Student: The target is a DUF3791 domain-containing protein from Bacteroidales: MSVQRKPDMQHLPPDIDRILLGGRIGIIANAIAGKLDIDSVRALELFYESETCKHLHDKTTGLYLFGDLYIAEEFLQELQKRQ

The starting nanobody, numbered sequentially, is: QVQLQESGGGLVQAGGSLRLSCKASGIPFSKKEFTWYRQAPGKERELVALILKSSITFTVDSVKGRFTISRDNVQNTVYLEMNNLKPEDTAVYYCNAGHNRGHEDYWGQGTQVTVSS

Folding the sequences together gives this model.
Amino acid sequence: MSVQRKPDMQHLPPDIDRILLGGRIGIIANAIAGKLDIDSVRALELFYESETCKHLHDKTTGLYLFGDLYIAEEFLQELQKRQ
Amino acid sequence: QVQLQESGGGLVQAGGSLRLSCKASGIPFSKKEFTWYRQAPGKERELVALILKSSITFTVDSVKGRFTISRDNVQNTVYLEMNNLKPEDTAVYYCNAGHNRGHEDYWGQGTQVTVSS
Repeated sequence: MSVQRKPDMQHLPPDIDRILLGGRIGIIANAIAGKLDIDSVRALELFYESETCKHLHDKTTGLYLFGDLYIAEEFLQELQKRQ
Repeated sequence: QVQLQESGGGLVQAGGSLRLSCKASGIPFSKKEFTWYRQAPGKERELVALILKSSITFTVDSVKGRFTISRDNVQNTVYLEMNNLKPEDTAVYYCNAGHNRGHEDYWGQGTQVTVSS
């Protein structure tokens, strides 16, 4: 293993960055599931299909800088608008 | 005991319409959210649309504006109205009744939708 003496937090592989965002998405989905009174897997599936999730992954929107509960609320507003 | 029975699939020309039905029995229908999924050959099953107990709906972008999910709590039936059908909509469509708190999901047997160009 070509281990640097310590992992450099600024030199994380791209898939680690995706894994860390995945943890946030799990928290967001659980908040959505609670609000909608549905299974968390369904909430996760809905969130992955949403514009809110696309914006979360698009760093130019700045949405990733907001808290997980704020992002969950953004999704709930999107859901309401889609009615 | 629990049954979800899909119907309404078939062969249709591109641009055509179909209405799928999912008749549920043996469950407290009005207390369940329902989801339509579809699976094309060689592809993973994907969510199409979901309807909550409150009748709030969600429809994925690929079918938004063309597909509408609805429910009838008197007839214990969930519908998927599909308009302007495209060959890429060809799949087996499945009805799912979800559970809160990790209880077992219930699935129908599926109904085939085939859209020819």

Tutor: All structures and binding effects here are predicted, not measured.

Student: Would the binder bind better or worse after Leu52→Asp/His99→Arg?

Tutor: Far worse, by prediction. Binder Leu52, in CDR2, rests against target Leu36, while His99 in CDR3 only grazes target Asp39. The mutant has no reliable pose. A charge probably suits that hydrophobic contact poorly.

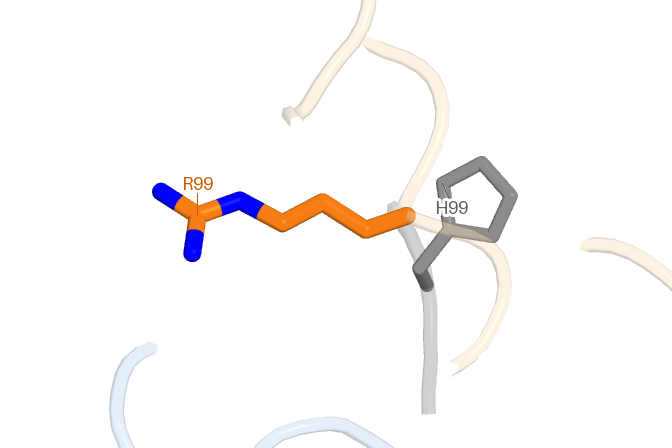
His99→Arg, with the mutant laid onto the parent's pose; close-ups show old side chains in gray, new in orange and target residues in blue, though none is near enough here. Throughout, dashed lines are the polar contacts of just the one model drawn; the description keeps to bonds found in a majority of the models.

Student: Is Thr57→Ile predicted to be the better binder?

Tutor: Yes, predicted better, and it becomes the parent. This CDR2 position hydrogen-bonds through its backbone to target Gln83 either way, so the contacts don't explain the gain.

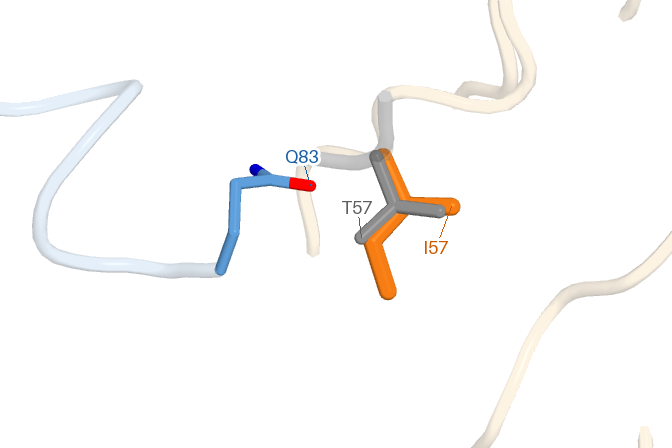
Thr57→Ile beside target Gln83.

Student: What consequence does Glu33→Gln/Thr35→Ala/Ile56→His/Asp105→Glu have?

Tutor: Predicted binding becomes much weaker, with no dependable pose. In the parent's CDR1, Glu33 contacts target Ile38 and the Asp39 backbone, and Thr35 brushes target Arg42. Binder Ile56 lies against target Leu79 and Gln83, and binder Asp105 forms a salt bridge with Arg42. Any of these could be disturbed.

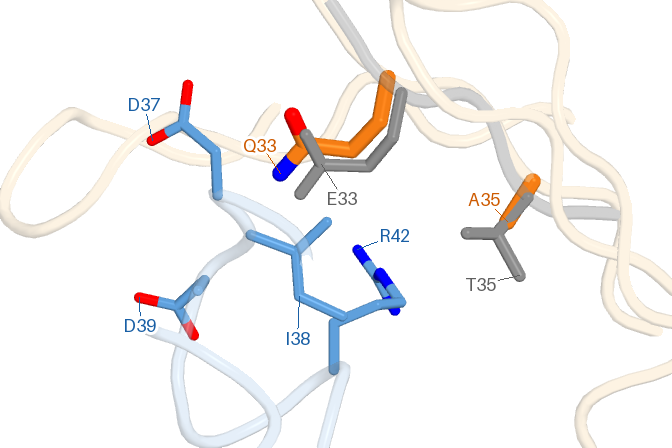
Glu33→Gln and Thr35→Ala near target Asp37, Ile38, Asp39 and Arg42.

Student: Quick check on Thr35→Val/Leu52→Pro: gain, loss or wash?

Tutor: A large predicted loss, without a credible pose. Proline may distort CDR2 and forfeit the contact with target Leu36, but valine near target Arg42 could contribute too.

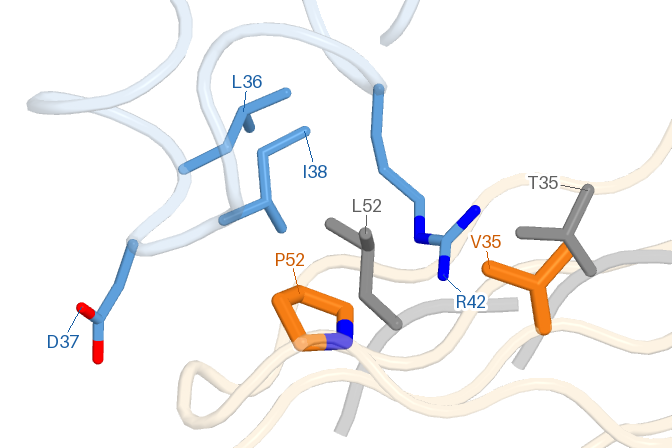
Leu52→Pro and Thr35→Val near target Leu36, Asp37, Ile38 and Arg42.

Student: Is Leu50→Val/Lys53→Asn an upgrade?

Tutor: No, a predicted downgrade. In CDR2, the shorter valine keeps target Leu46 but no longer reaches Arg42, and neutral asparagine loses lysine's salt bridge to target Asp37. Binder Glu33 now pairs with Arg42, apparently without making up the difference.

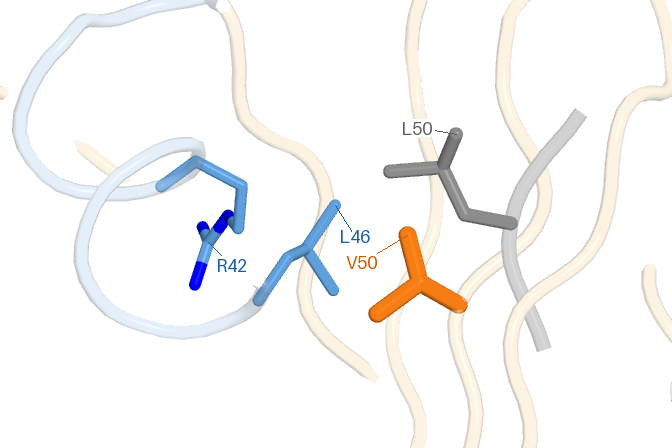
Leu50→Val beside target Arg42 and Leu46.

Student: Better or worse after Glu33→Val/Asn96→Ser?

Tutor: Much worse, the prediction says, and the pose is unresolved. Valine's side chain cannot reproduce Glu33's hydrogen bond to the target's Asp39 backbone, while serine shortens a CDR3 residue at the edge of target Arg42. Either might matter.

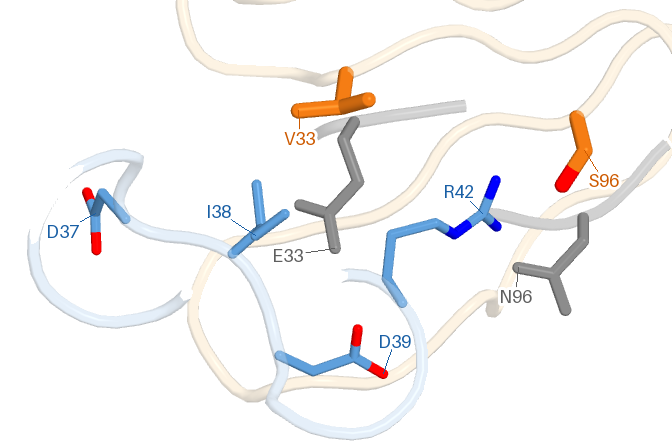
Glu33→Val and Asn96→Ser near target Asp37, Ile38, Asp39 and Arg42.

Student: Does Lys32→Phe/Asn100→Arg come out as the better binder?

Tutor: Yes, predicted better, and both mutations carry forward. Position 32 in CDR1 makes no lasting contact before or after. In CDR3, Arg100 reaches target Asp37 and Ile38, which asparagine did not. Its length and positive charge plausibly suit this acidic loop, though the pair shares the credit.

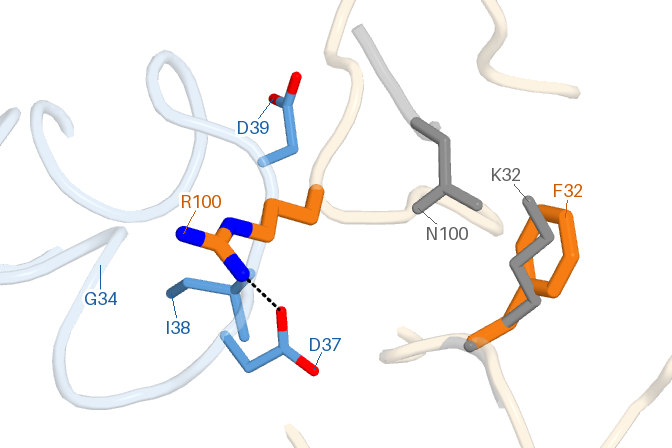
Asn100→Arg and Lys32→Phe, with the old binder laid onto the new pose, near target Gly34, Asp37, Ile38 and Asp39.

Student: What does Glu33→Leu/Asn96→Ser do to binding?

Tutor: It becomes much weaker in the model. Leu33 touches target Ile38 and Arg42 but loses the hydrogen bond to Asp39's backbone. Ser96 falls short of Arg42, and binder Leu52 loses a contact with Ile38. Both mutants with Ser96 fare badly, but both also alter position 33.

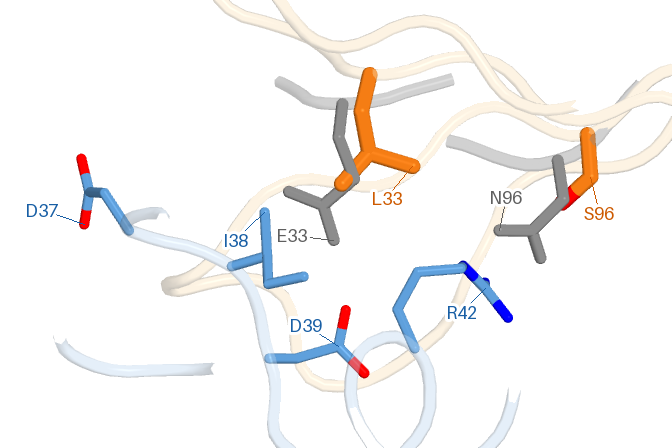
Glu33→Leu and Asn96→Ser near target Asp37, Ile38, Asp39 and Arg42.

Student: Glu33→Met/Phe58→Asp: gain, loss or wash?

Tutor: A heavy computed loss, with no trustworthy pose. Phe58 in CDR2 nestles among target Leu46, Glu49, Leu79 and Arg82. Aspartate removes the ring and would put negative charge near Glu49, a likely cause, though methionine also gives up Glu33's hydrogen bond.

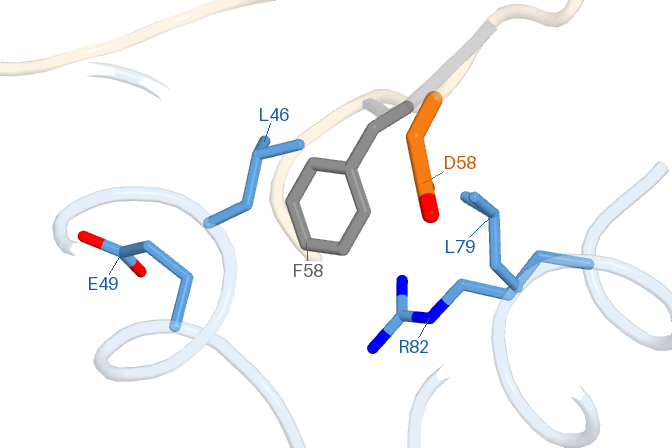
Phe58→Asp, with the mutant laid onto the parent's pose, among target Leu46, Glu49, Leu79 and Arg82.

Student: Would Leu52→Pro/His99→Phe be an upgrade?

Tutor: No, a steep predicted downgrade, and no convincing pose emerges. The parent's Leu52 covers target Leu36 and Ile38, whereas His99 only skims Ile38 and Asp39. Proline again accompanies a large drop, suggesting that leucine matters here.

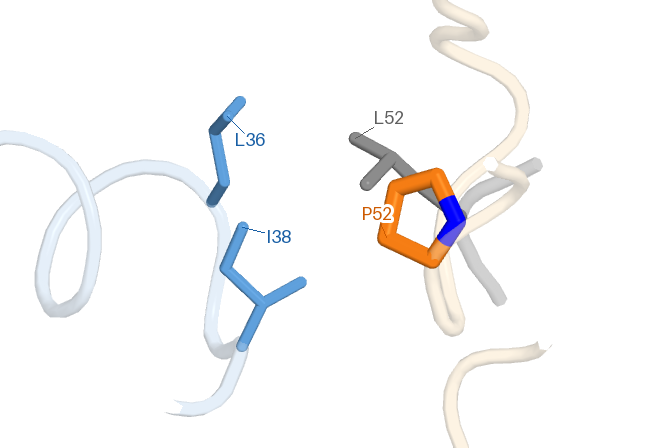
Leu52→Pro beside target Leu36 and Ile38.

Student: Would it bind better or worse after His99→Arg/Arg101→Ser?

Tutor: Better, as modelled, making this the parent. Arg99 only grazes target Asp39, and CDR3 position 101 has no steady contact either way. Binder framework Asp61 gains a salt bridge to target Lys54, but the local contacts explain little. Arg99 is evidently tolerated, which points toward Asp52 as the first mutant's problem.

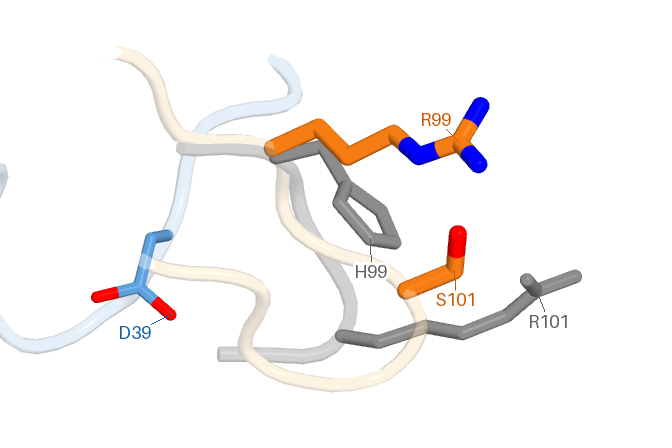
His99→Arg and Arg101→Ser near target Asp39.

Student: Is Ile56→Thr/Ile57→Val/Phe58→Tyr/Arg99→Ser predicted to bind better?

Tutor: No, predicted far worse. Thr56 keeps target Gln83 but loses Leu79, Tyr58 loses target Glu49, and the Asp61 bridge to target Lys54 disappears. Val57 and Ser99 preserve their predecessors' contacts. Added hydroxyls at 56 and 58 may fit this largely hydrophobic patch poorly.

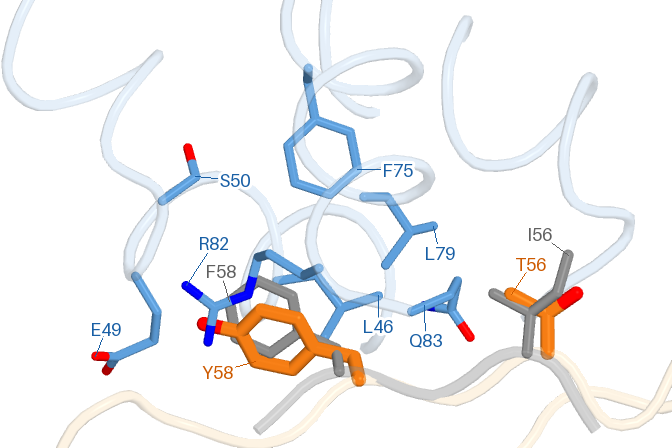
Phe58→Tyr and Ile56→Thr among target Leu46, Glu49, Ser50, Phe75, Leu79, Arg82 and Gln83.

Student: What follows from Leu50→Phe/Leu52→Phe/Phe58→Pro/Asp105→Asn?

Tutor: Binding is expected to weaken greatly, and the pose is uncertain. Bulky rings replace the leucines against target Arg42, Leu46, Leu36 and Ile38, proline removes the ring at 58, and asparagine cannot form Asp105's salt bridge to Arg42. The blame can't be divided.

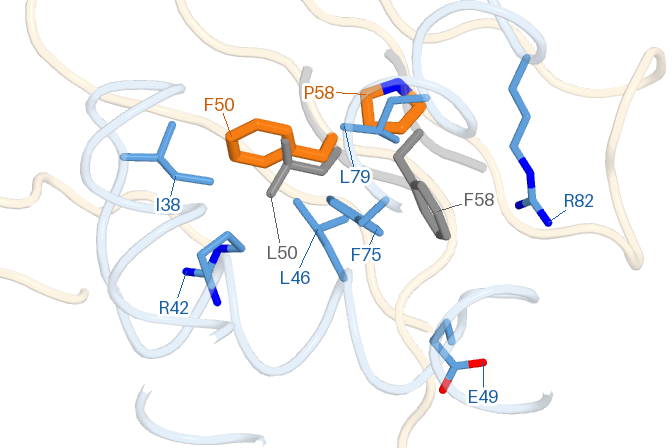
Phe58→Pro and Leu50→Phe near target Ile38, Arg42, Leu46, Glu49, Phe75, Leu79 and Arg82.

Student: Gain, loss or wash for Glu33→Ala/Ser55→Gly/Gly98→Asn/His103→Gly?

Tutor: A predicted gain, and all four enter the parent. In CDR3, Gly98 had no steady contact, but Asn98 lies against target Ile38 and hydrogen-bonds to Asp39 and Arg42; its amide can both donate and accept. Binder Asn96 also gains a hydrogen bond to Arg42, and Arg100 to target Asn30 and the Asp37 backbone.

Ala33 only brushes Ile38, Gly55 grazes target Gln83, Gly103 leaves Asp39, and binder Lys53 loses some contact with Asp37. Asn98 may take over Glu33's bond to the Asp39 backbone, which could explain why glutamate is now dispensable.

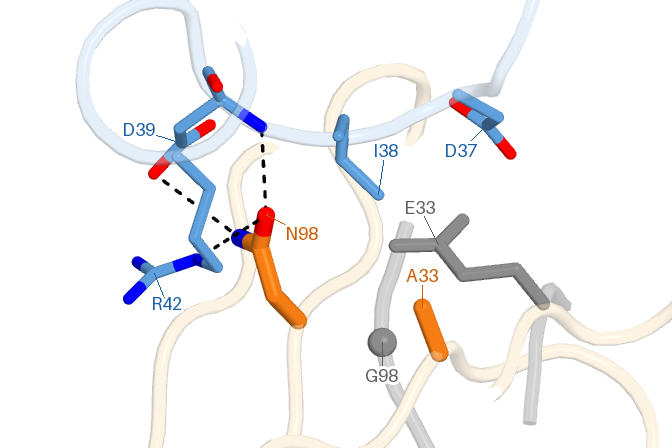
Gly98→Asn and Glu33→Ala near target Asp37, Ile38, Asp39 and Arg42.

Student: Is Arg100→His an upgrade?

Tutor: No, a downgrade by prediction. Histidine keeps the contacts with target Asp37 and Ile38, backbone bonds included. It loses arginine's hydrogen bonds to target Asn30 and Ser40 and its contacts with Ala33 and Gly34. Binder Asn98 also loses Ile38 and its bond to Arg42. This lone mutation suggests that arginine's reach matters.

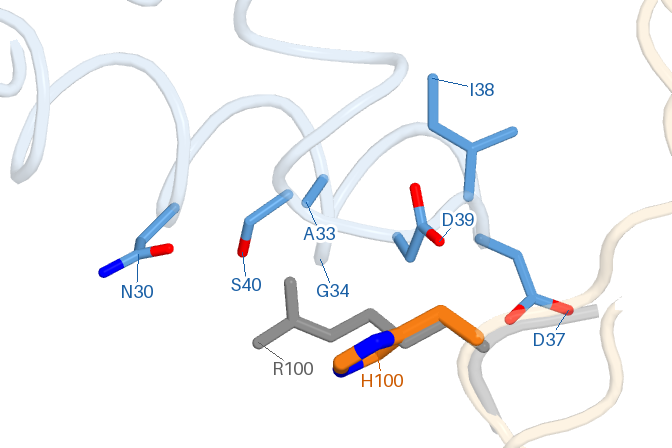
Arg100→His near target Asn30, Ala33, Gly34, Asp37, Ile38, Asp39 and Ser40.

Student: Better or worse after Ile57→Thr?

Tutor: Neither; predicted binding is similar, and the parent keeps isoleucine. Threonine retains the backbone bond to target Gln83 and adds another hydrogen bond to it. Isoleucine's earlier advantage doesn't show in this background.

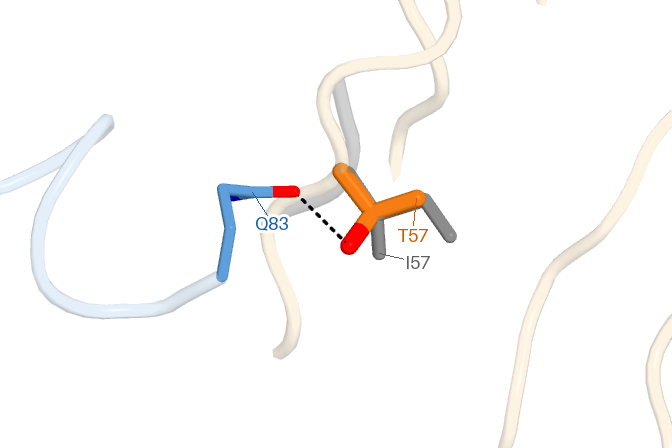
Ile57→Thr beside target Gln83.

Student: Is Leu50→Met/Ile57→Tyr/Asn98→Ile/Arg100→Ile the better binder?

Tutor: No, predicted much worse, with no reliable pose. Isoleucine side chains cannot make Asn98's hydrogen bonds to target Asp39 and Arg42, or Arg100's to Asn30 and Ser40. That seems the likeliest cause, although Met50 and Tyr57 may contribute.

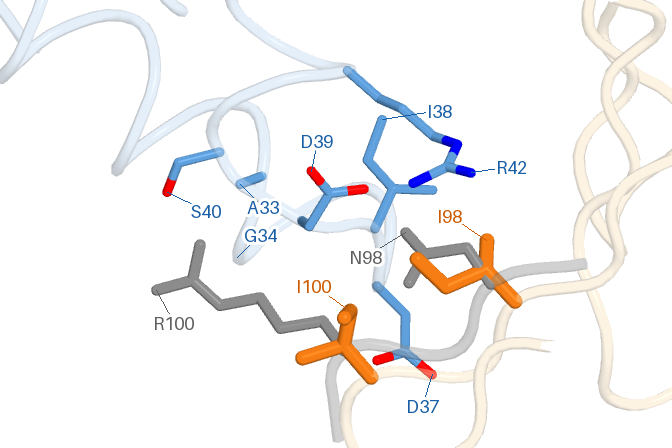
Arg100→Ile and Asn98→Ile near target Ala33, Gly34, Asp37, Ile38, Asp39, Ser40 and Arg42.

Student: What consequence does Asn98→Ile/Ser101→Asn have?

Tutor: Modelled binding becomes far weaker. Ile98 touches only target Arg42 and makes no hydrogen bonds. The parent's Ser101 now bonds to target Asp37, and Asn101 doesn't. Binder Arg100 loses its bond to Asn30, and binder Leu47 and Leu50 lose contacts with Leu46 and Arg42, respectively. New contacts from binder Tyr37 to Arg42 and Lys53 to Asp37 apparently don't compensate.

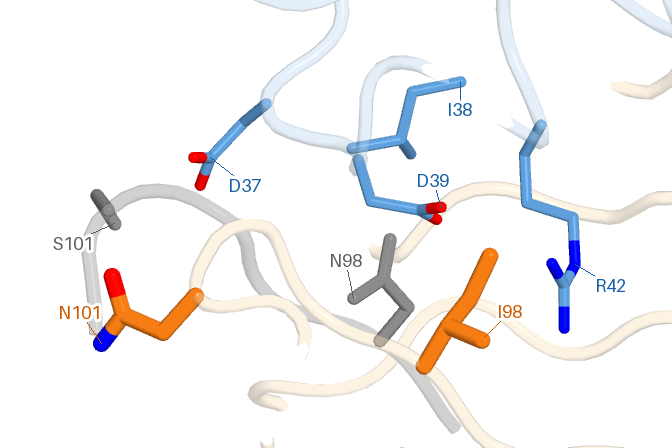
Asn98→Ile and Ser101→Asn near target Asp37, Ile38, Asp39 and Arg42.

Student: Which design is best overall?

Tutor: The one carrying Lys32→Phe/Glu33→Ala/Ser55→Gly/Thr57→Ile/Gly98→Asn/His99→Arg/Asn100→Arg/Arg101→Ser/His103→Gly. It is predicted to bind far better than the start, with a confidently modelled interface.

Its sequence is: QVQLQESGGGLVQAGGSLRLSCKASGIPFSKFAFTWYRQAPGKERELVALILKSGIIFTVDSVKGRFTISRDNVQNTVYLEMNNLKPEDTAVYYCNANRRSGGEDYWGQGTQVTVSS

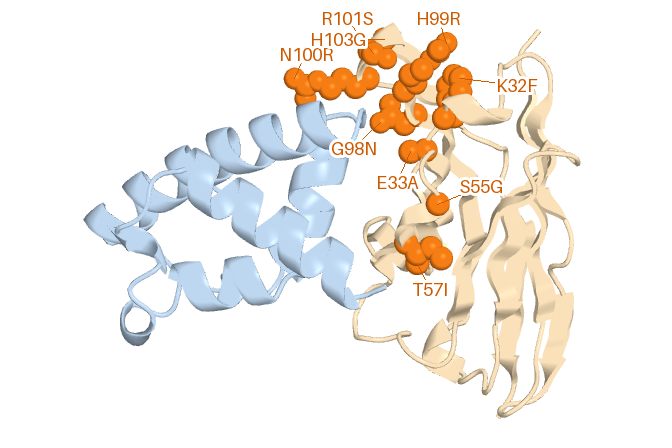
The final complex, with the target pale blue, the binder pale orange and side chains that differ from the start as orange spheres.

Student: So what does this target want from a binder?

Tutor: The predictions favor a polar CDR3 along the target's Asp37–Asp39 loop: an amide at 98 bridging Asp39 and Arg42, a long arginine at 100 reaching Asn30 and Ser40, and a small serine at 101 bonding to Asp37. Arginine at 100 has the most direct support, since most other mutations come in groups.

They also favor keeping CDR2's hydrophobic side chains: Leu50 against target Arg42 and Leu46, Leu52 against Leu36, Ile56 against Leu79, and Phe58 between Leu46 and Leu79. Around these, binder Lys53 pairs with target Asp37, Asp61 with Arg82 and Asp105 with Arg42, while binder Tyr37 and Asn96 also hydrogen-bond to Arg42. Position 57 binds through its backbone and accepts isoleucine or threonine.

The predictions argue against proline or charge at 52 and 58, added hydroxyls at 56 and 58, shortening 96 or 100, and trading CDR3's hydrogen-bonding side chains for hydrophobic ones.